An arginine on a helix of the target, an anti-anti-sigma factor from Catenuloplanes, is the hub of this binding site: both chains of an antibody Fv close around it, with acidic groups for its charge and nonpolar surfaces for its long stem.

Target sequence: MKSEDGEGTIRLSISGDVDNDVAPALTDIIANAADQPGTGPIVVDLDRVSALTAAGIRALLEGRAAAERCDRPYRIVNVHDETAGHALRVSGLADIAEPVTVVHQRR

Starting Fv: VH: QVQLVQSGAEVKKPGSSVKVSCKASGYTFTDYDINWVRQAPGQGLEWMGRIYPKEDLIDYNGKFKGRVTITADKSTSTAYMELSSLRSEDTAVYYCARSELIQGDLDYWGQGTLVTVSS VL: DIVMTQTPLSLPVTPGEPASISCRSSKSLLRPYGRTKLYWYLQKPGQSPQLLIYQVSNRFSGVPDRFSGSGSGTDFTLKISRVEAEDVGVYYCAQDYNYTLTFGGGTKVEIK

Modelled complex:
Amino acid sequence: MKSEDGEGTIRLSISGDVDNDVAPALTDIIANAADQPGTGPIVVDLDRVSALTAAGIRALLEGRAAAERCDRPYRIVNVHDETAGHALRVSGLADIAEPVTVVHQRR
Amino acid sequence: QVQLVQSGAEVKKPGSSVKVSCKASGYTFTDYDINWVRQAPGQGLEWMGRIYPKEDLIDYNGKFKGRVTITADKSTSTAYMELSSLRSEDTAVYYCARSELIQGDLDYWGQGTLVTVSS
Amino acid sequence: DIVMTQTPLSLPVTPGEPASISCRSSKSLLRPYGRTKLYWYLQKPGQSPQLLIYQVSNRFSGVPDRFSGSGSGTDFTLKISRVEAEDVGVYYCAQDYNYTLTFGGGTKVEIK
């Protein structure tokens, strides 16, 4: 059962290297998520990404276009500077990419 | 009136480098990719890489093993491709071509630059 | 890399007759949530290549309607309904499925 008040967020946890072999699948996963029922944001979580290549960045750009076509907000979170942060800062995604925060939720 | 104008033909010796320029006009240079494609005599087309000048996002064809360097100068709306450690099989016409960032269709092409590598 | 295989390699035609060129990819180019990144280019003798068809079937600006593209997955076709003398040259298919652009080997269309 879904609540529409602050629910409907779809979080996609990505792990490993995002290169040419994986990039089309990444775009398709984002597009499929955006096509699901709901109006909440699509959140792409890069916490476990080991490397992000130019192909991976282009896949994230295409994923943004897919979310926009479905009228859903799009966020990229938990970006580690040593693996993906530099690449995202030199791309068109820098303004929606959020680094790993040092202050986490209390347990 | 999109136009891509390339530098002139070059004759090079094996082991040297060549740098080909591609000056763009008639559109907002930083909003599109510039691709580099070569064609050896009597052969087909081979993609070398591309740059998105707004963010210096560069894709390389790995077949060139780091011999290709692609750059752009936003102040002059000019892209460059440099190929190092030239070999005789690098003799080709080198084209620049524009594409939309996501779509990848090469909609406008430069006139080509013949690079001849001879010993 | 995704290999693009074109047939035939050479296609002699009589003006006014139809022509058909096949392009097959080594991997499916199908994108369930996106457009198939399959393109057709024409290189006329002594000229730079020019875009004819993008995303399988869309004609680029100024391309006559005698050119049409079709296909899906691994099998794609360019058709010329009535070949004209200015249509001679080498036709290339190309793909950008995985952000590494590759071309087919080309099909030379010539008047017989």
């Amino acid at each position: 059962m879904k609540s529409e008040d602050g629910e409907g967020t779809i979080r996609l946890s990505i792990s490993g290297d995002v290169d040419n072999d994986v990039a089309p699948a990444l775009t398709d996963i984002i597009a499929n998520a955006a096509d699901q029922p709901g109006t909440g944001p699509i959140v792409v979580d890069l916490d476990r990404v080991s490397a992000l290549t130019a192909a991976g960045i282009r896949a994230l750009l295409e994923g943004r276009a897919a979310a926009e076509r479905c009228d859903r907000p799009y966020r990229i979170v938990n970006v580690h500077d040593e693996t993906a942060g530099h690449a995202l800062r030199v791309s068109g995604l820098a303004d929606i990419a959020e680094p790993v925060t040092v202050v986490h939720q209390r347990r | 009136q999109v136009q891509l104008v390339q530098s002139g033909a070059e004759v090079k010796k094996p082991g040297s480098s060549v740098k080909v320029s591609c000056k763009a006009s008639g559109y907002t240079f930083t909003d599109y990719d510039i691709n580099w494609v070569r064609q050896a005599p009597g052969q087909g087309l081979e993609w070398m890489g591309r740059i998105y000048p707004k963010e210096d996002l560069i894709d390389y064809n790995g077949k060139f093993k780091g011999r290709v360097t692609i750059t752009a100068d936003k102040s002059t709306s000019t892209a460059y491709m440099e190929l190092s450690s030239l070999r005789s099989e690098d003799t080709a016409v080198y084209y620049c071509a524009r594409s939309e960032l996501i779509q990848g269709d090469l909609d406008y092409w430069g006139q080509g630059t013949l690079v001849t590598v001879s010993s | 890399d995704i290999v693009m295989t074109q047939t035939p390699l050479s296609l002699p035609v009589t003006p006014g007759e139809p022509a058909s060129i096949s392009c097959r990819s080594s991997k499916s180019l199908l994108r369930p949530y996106g457009r198939t990144k399959l393109y057709w280019y024409l290189q006329k003798p002594g000229q730079s290549p020019q875009l004819l068809i993008y995303q399988v079937s869309n004609r680029f600006s100024g391309v006559p309607d005698r050119f049409s593209g079709s296909g899906s997955g691994t099998d794609f076709t360019l058709k010329i309904s009535r070949v004209e003398a200015e249509d001679v040259g080498v036709y290339y298919c190309a793909q950008d499925y995985n952000y590494t652009l590759t071309f087919g080997g080309g099909t030379k269309v010539e008047i017989k």

That arginine is R58. Antibody residues carry the prefix HC (heavy chain) or LC (light chain), and unprefixed residues are the target's. Numbering is sequential along each chain. The template is the best design so far, on which each new swap is made. All structures and outcomes here come from a structure prediction model, with no experimental check.

## Design 1: HC D33N

Does HC D33, in CDR-H1, need its charge?

Prediction: HC D33N leaves predicted affinity about the same, and the template stays. The salt bridge to R58 becomes a hydrogen bond, which suggests that a neutral polar group of similar size can serve here.

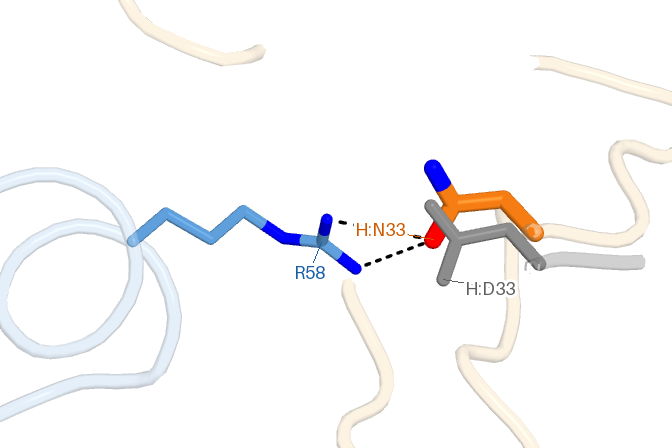
HC D33N beside R58, with the old side chain in gray, the new one in orange and the target in blue. Dashes in these pictures mark polar contacts in a single prediction; some don't hold up in repeat predictions, and the text doesn't count them.

## Design 2: LC R31Y

What happens when tyrosine replaces LC R31 in CDR-L1?

Prediction: With LC R31Y, predicted affinity falls. Arginine lies against P24 and forms salt bridges with D28 and E62. Tyrosine touches P24 and D28 but cannot pair with either charge, the likely cost on this acidic patch. The template keeps arginine.

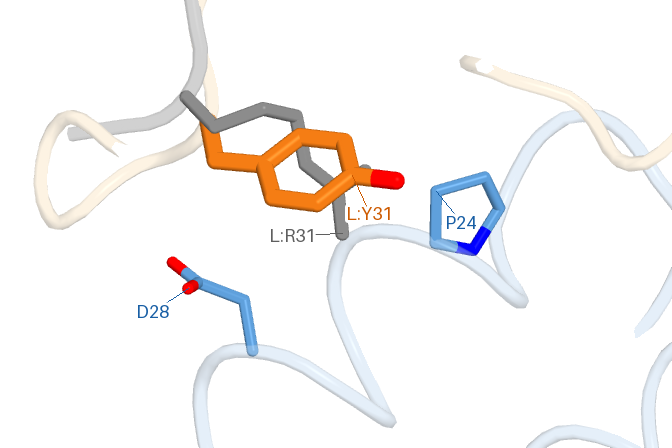
LC R31Y with P24 and D28, the old binder superimposed on the new pose.

## Design 3: LC Y99V

How does valine compare with LC Y99 in CDR-L3?

Prediction: LC Y99V is computed to be unfavorable and is dropped. Tyrosine nestles among A23, A55, R58 and A59 and hydrogen bonds to T27 and E62, whereas valine reaches only A55. The pose also shifts, drawing CDR-H2 toward L61 and R64 and away from A54, I57 and S91. Valine seems too short to span the site, and it has no hydroxyl.

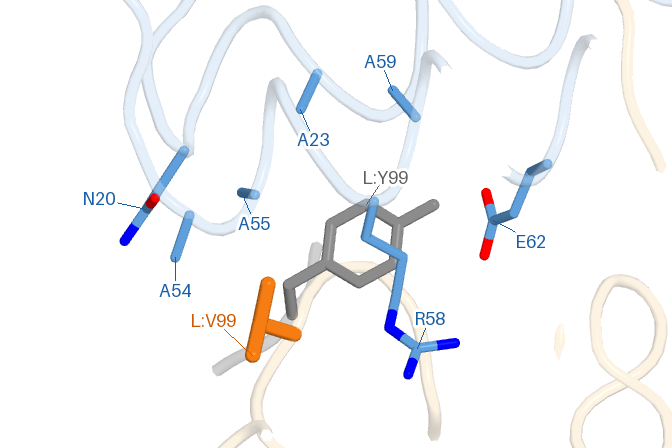
LC Y99V among N20, A23, A54, A55, R58, A59 and E62.

## Design 4: LC Y97V

What does the same swap do at nearby LC Y97?

Prediction: Predicted affinity decreases with LC Y97V, so tyrosine stays. Its ring rests on P24, which valine hardly reaches. Neighbors adjust too: LC Y99 gains contact with P24 and E62, while CDR-L1 loses its salt bridge to E62 and hydrogen bond to N32. Aromatic rings pair well with proline, and that pairing may be what is missed.

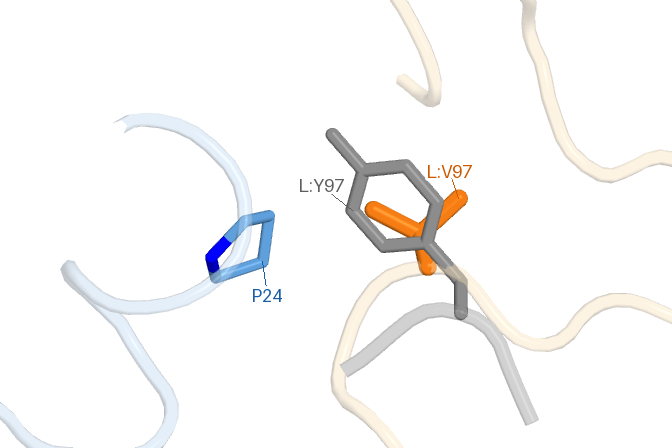
LC Y97V next to P24.

## Design 5: HC I58W

What comes of a tryptophan in place of HC I58 in CDR-H2?

Prediction: HC I58W is computed to be unfavorable, and the template is unchanged. Both side chains only graze A54, so the contacts do not explain the result.

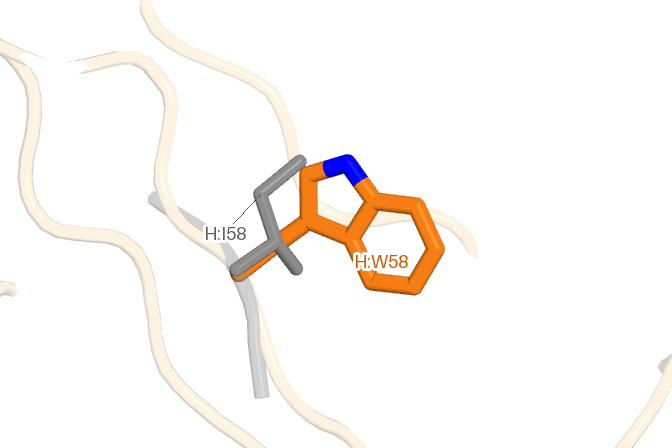
HC I58W, with no target residue near enough to be drawn.

## Design 6: HC L57Y

How does the site respond to a larger side chain at HC L57, also in CDR-H2?

Prediction: HC L57Y is computed to be roughly neutral and is not adopted. Leucine touches A54, I57 and R58. Tyrosine hydrogen bonds to the A54 backbone and contacts I57, R58, L61 and L93. The pose moves, however: HC E55 gains a salt bridge to R64, while HC L101 leaves L61 and LC R31 loses its bridge to E62. Gains and losses plausibly cancel.

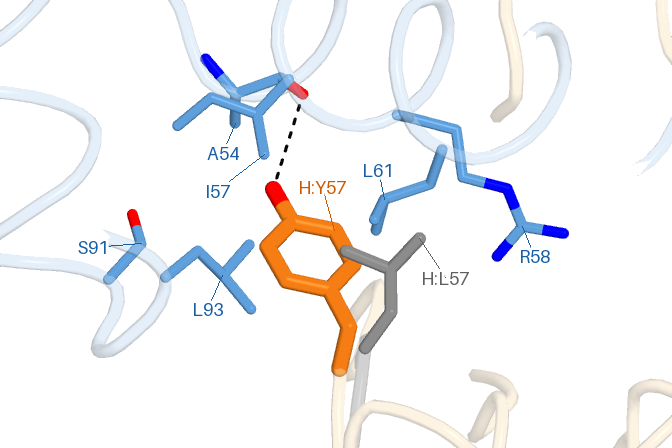
HC L57Y with A54, I57, R58, L61, S91 and L93, the old binder superimposed on the new pose.

## Design 7: LC R31G

What if LC R31 becomes glycine?

Prediction: Predicted affinity falls with LC R31G, and arginine stays. Glycine scarcely meets D28, giving up the P24 contact and the salt bridges, and LC Y33 loses its hydrogen bond to N32. Together with the tyrosine swap, this points to a need for a long, positive side chain.

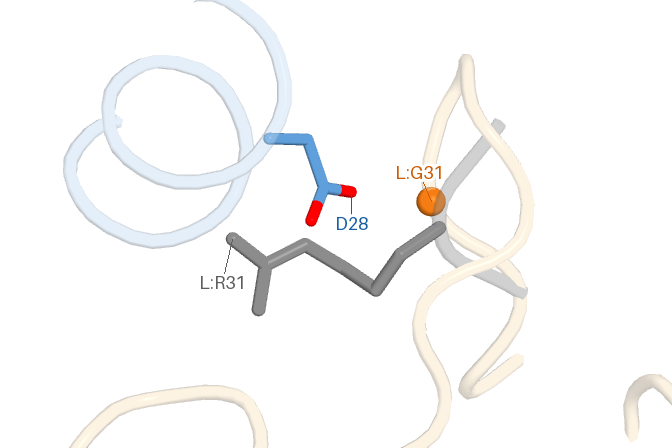
LC R31G near D28, the old binder superimposed on the new pose.

## Design 8: LC Y33H

How does histidine fare in place of LC Y33 in CDR-L1?

Prediction: With LC Y33H, predicted affinity rises, and this design becomes the template. Histidine keeps tyrosine's contacts with A31 and N32, including the hydrogen bond to N32, but no longer presses against D35. The smaller polar ring may sit more easily on this helix, though the contacts offer little explanation.

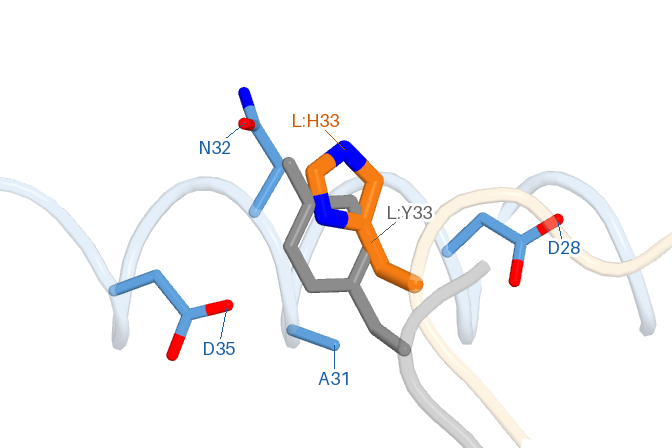
LC Y33H alongside D28, A31, N32 and D35.

## Design 9: HC D33Q

What is the effect of glutamine at HC D33?

Prediction: HC D33Q is computed to be unfavorable, so aspartate remains. A hydrogen bond replaces the salt bridge to R58, and contacts vanish between HC R50 and R58, HC E55 and S91, and LC N98 and P24. Since asparagine is tolerated, the extra length is a likelier cause than the missing charge.

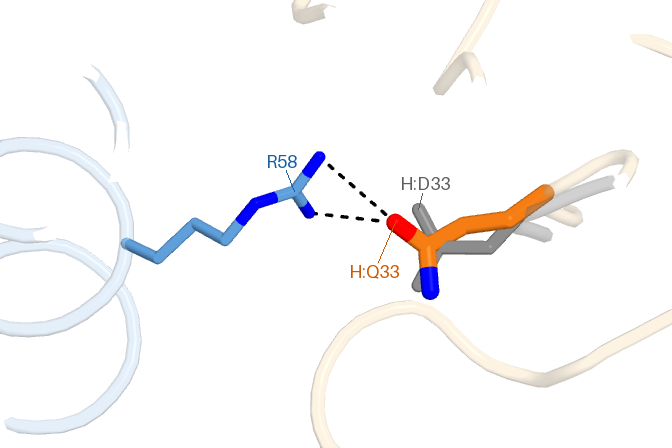
HC D33Q beside R58.

## Design 10: LC Y97L

How does leucine perform at LC Y97?

Prediction: Predicted affinity falls sharply with LC Y97L, which is discarded. Leucine still lies against P24, and LC Y99 gains contact with E62, so the contacts do not account for so large a drop. Both aliphatic swaps lose ground, suggesting that tyrosine supplies more than a nonpolar surface.

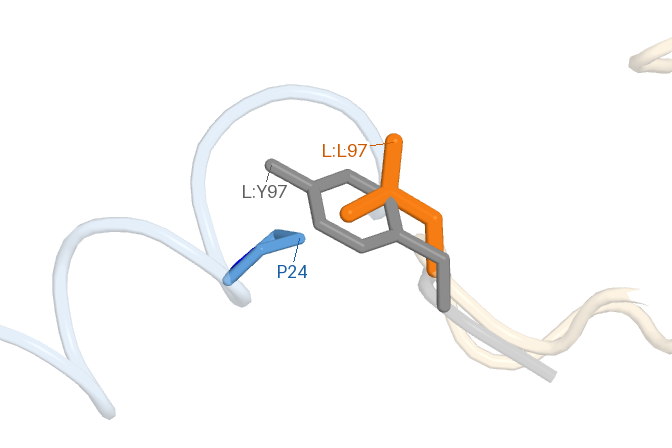
LC Y97L next to P24.

## Design 11: HC E55Y

What follows when HC E55, in CDR-H2, trades its acid for an aromatic ring?

Prediction: HC E55Y is computed to be favorable and joins the template. Glutamate touches S91 and G92 and hydrogen bonds to the G92 backbone. Tyrosine keeps S91 and reaches L61, while elsewhere LC R31 slips off P24. Covering nonpolar surface probably outweighs the lost hydrogen bond.

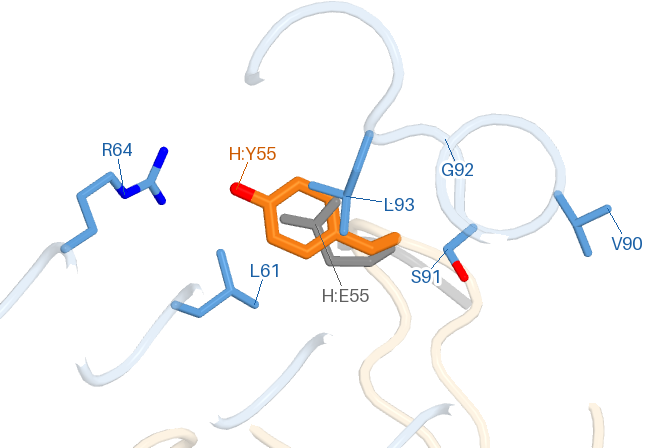
HC E55Y with L61, R64 and the stretch from V90 to L93.

## Design 12: LC H33R

What does a positive charge do at LC H33?

Prediction: Predicted affinity holds about steady with LC H33R, and histidine stays. Arginine preserves the A31 and N32 contacts and turns the hydrogen bond that histidine makes to D35 in this template into a salt bridge. HC Y55 also gains a hydrogen bond to R64. The cost of taking charges out of water may offset these additions.

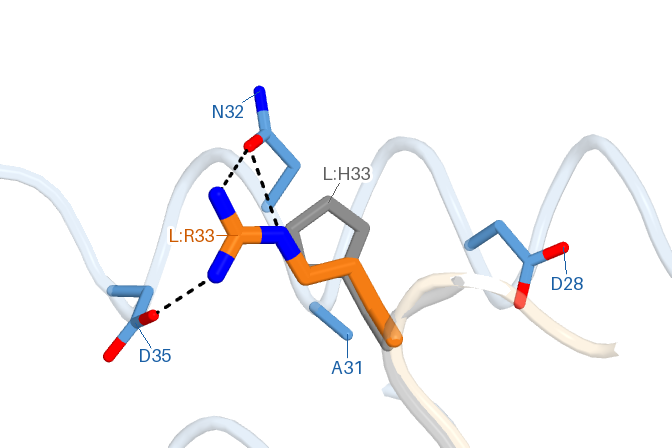
LC H33R alongside D28, A31, N32 and D35.

## Design 13: HC Y55T

How does a small polar residue compare with HC Y55?

Prediction: With HC Y55T, predicted affinity decreases, so the template keeps tyrosine. Threonine touches S91 and G92 but misses L61, much as glutamate does. This supports the idea that a large ring helps by reaching nonpolar surface.

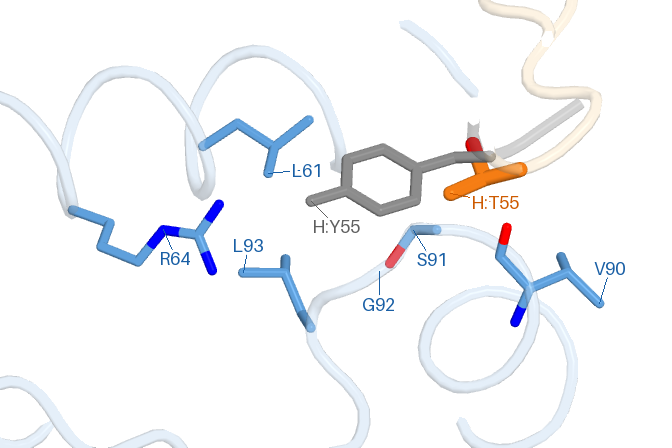
HC Y55T with L61, R64 and the stretch from V90 to L93.

## Design 14: HC L57V

What happens when HC L57 is shortened to valine?

Prediction: HC L57V is computed to be unfavorable and is set aside. Valine still meets A54, I57 and R58, and its backbone adds a hydrogen bond to R58, so the contacts leave the loss unexplained. As tyrosine is tolerated, the position may need at least leucine's reach.

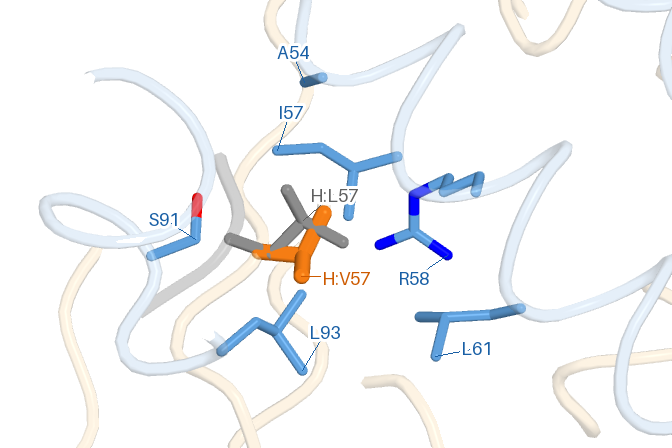
HC L57V among A54, I57, R58, L61, S91 and L93.

## Design 15: LC N98E

What does glutamate bring in place of LC N98 in CDR-L3?

Prediction: Predicted affinity decreases steeply with LC N98E, and asparagine is retained. The backbone hydrogen bond to N20 and the P24 contact survive, and the HC L57 backbone gains a bond to R58. But the new carboxylate lies close to D21, making charge repulsion the likely cause.

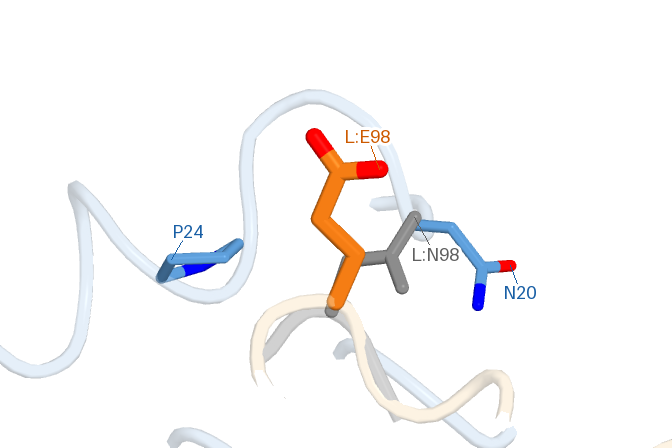
LC N98E with N20 and P24.

## Design 16: HC I102H/LC T100M

What results from pairing histidine in CDR-H3 with methionine in CDR-L3?

Prediction: With HC I102H/LC T100M, predicted affinity increases, and both swaps enter the template. Isoleucine touches only E62, whereas histidine contacts R58, L61 and E62 and hydrogen bonds to R58. Methionine gives up threonine's hydrogen bond to N20 and only brushes it. Elsewhere, HC Y52 meets L61, HC Q103 hydrogen bonds to E62, and LC R31 regains P24 but loses its bridge to E62. The swaps arrive together, so neither can be credited alone.

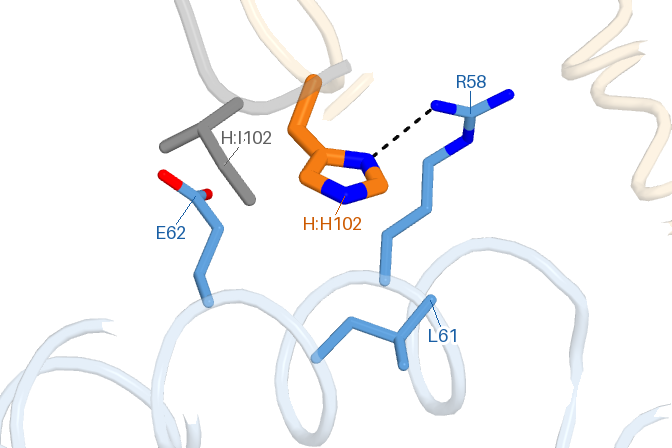
HC I102H with R58, L61 and E62.

## Design 17: LC H33R

How does arginine at LC H33 behave in the updated template?

Prediction: LC H33R again makes little difference to predicted affinity and is not kept. Arginine retains contact with A31 and N32 and gains a salt bridge to D35, but loses the hydrogen bond to N32, apparently an even trade.

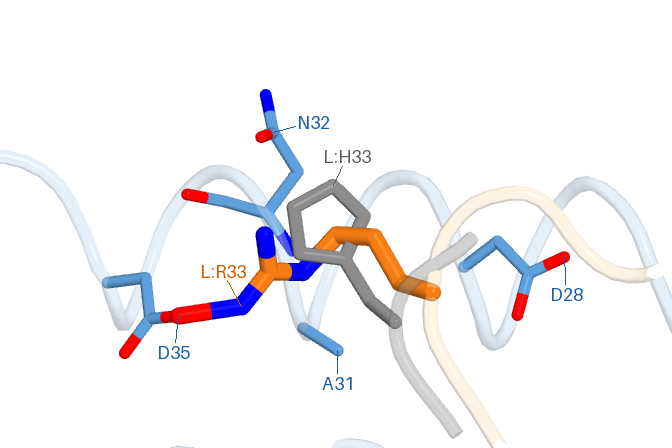
LC H33R near D28, A31, N32 and D35.

## Design 18: HC Y55I/HC H102I

What if isoleucine replaces both HC Y55 and HC H102?

Prediction: HC Y55I/HC H102I is computed to be unfavorable, and the template stands. HC Y55, which now rests on L93, gives way to a side chain that touches S91. HC I102 keeps only E62, losing R58 and L61. HC Q103 loses its bond to E62, while LC R31 recovers its bridge there but no longer lies against P24 and D28. The result fits a preference for rings at both positions, although it cannot apportion the loss.

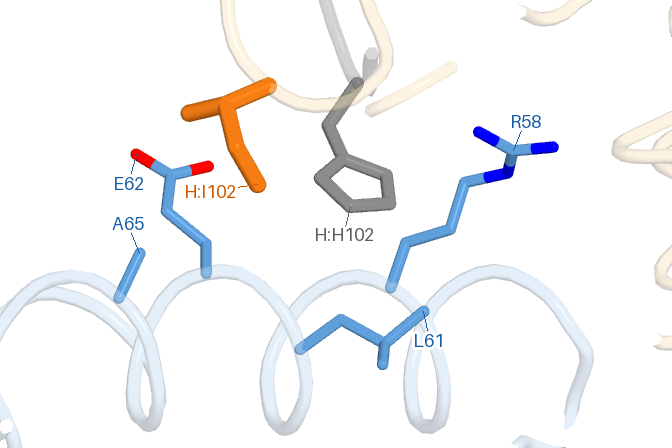
HC H102I with R58, L61, E62 and A65.

## The resulting Fv

Design 16 is the best overall. It carries HC E55Y/HC I102H/LC Y33H/LC T100M, its predicted affinity is far above that of the starting Fv, and its interface is modelled with confidence.

Final sequence: VH: QVQLVQSGAEVKKPGSSVKVSCKASGYTFTDYDINWVRQAPGQGLEWMGRIYPKYDLIDYNGKFKGRVTITADKSTSTAYMELSSLRSEDTAVYYCARSELHQGDLDYWGQGTLVTVSS VL: DIVMTQTPLSLPVTPGEPASISCRSSKSLLRPHGRTKLYWYLQKPGQSPQLLIYQVSNRFSGVPDRFSGSGSGTDFTLKISRVEAEDVGVYYCAQDYNYMLTFGGGTKVEIK

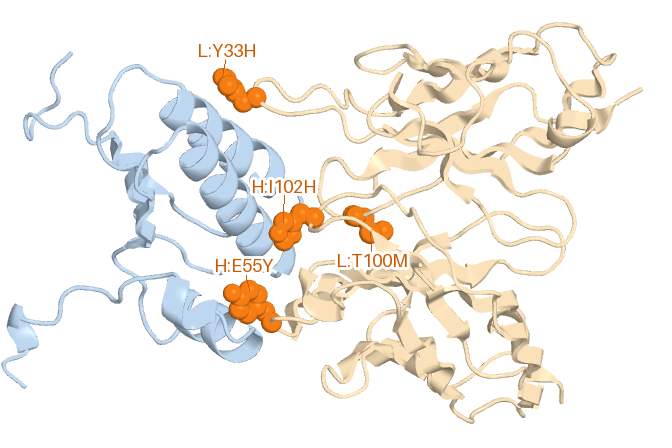
The whole final complex, with the target in pale blue, the binder in pale orange and side chains that differ from the start as orange spheres.

## What this target wants

The predictions favor a binder that surrounds R58. HC D33 and HC D59 supply salt bridges, with asparagine an acceptable substitute at the former, while HC L57 and LC Y99 lie against the arginine. HC H102 adds a hydrogen bond, though its benefit is seen only in combined swaps. Nearby E62 takes polar or positive partners in LC Y99, HC Q103 and LC K37.

Around this center, the predictions favor tyrosine at HC 55 near L61 and L93, tyrosine at LC 97 against P24, arginine at LC 31 opposite D28, and histidine or arginine at LC 33 beside N32. They disfavor an acid at LC 98 near D21, aliphatic replacements for the CDR-L3 tyrosines, loss of the charge at LC 31, smaller side chains at HC 55 and HC 57, glutamine at HC 33 and tryptophan at HC 58. An added salt bridge or hydrogen bond does not by itself ensure that predicted affinity rises.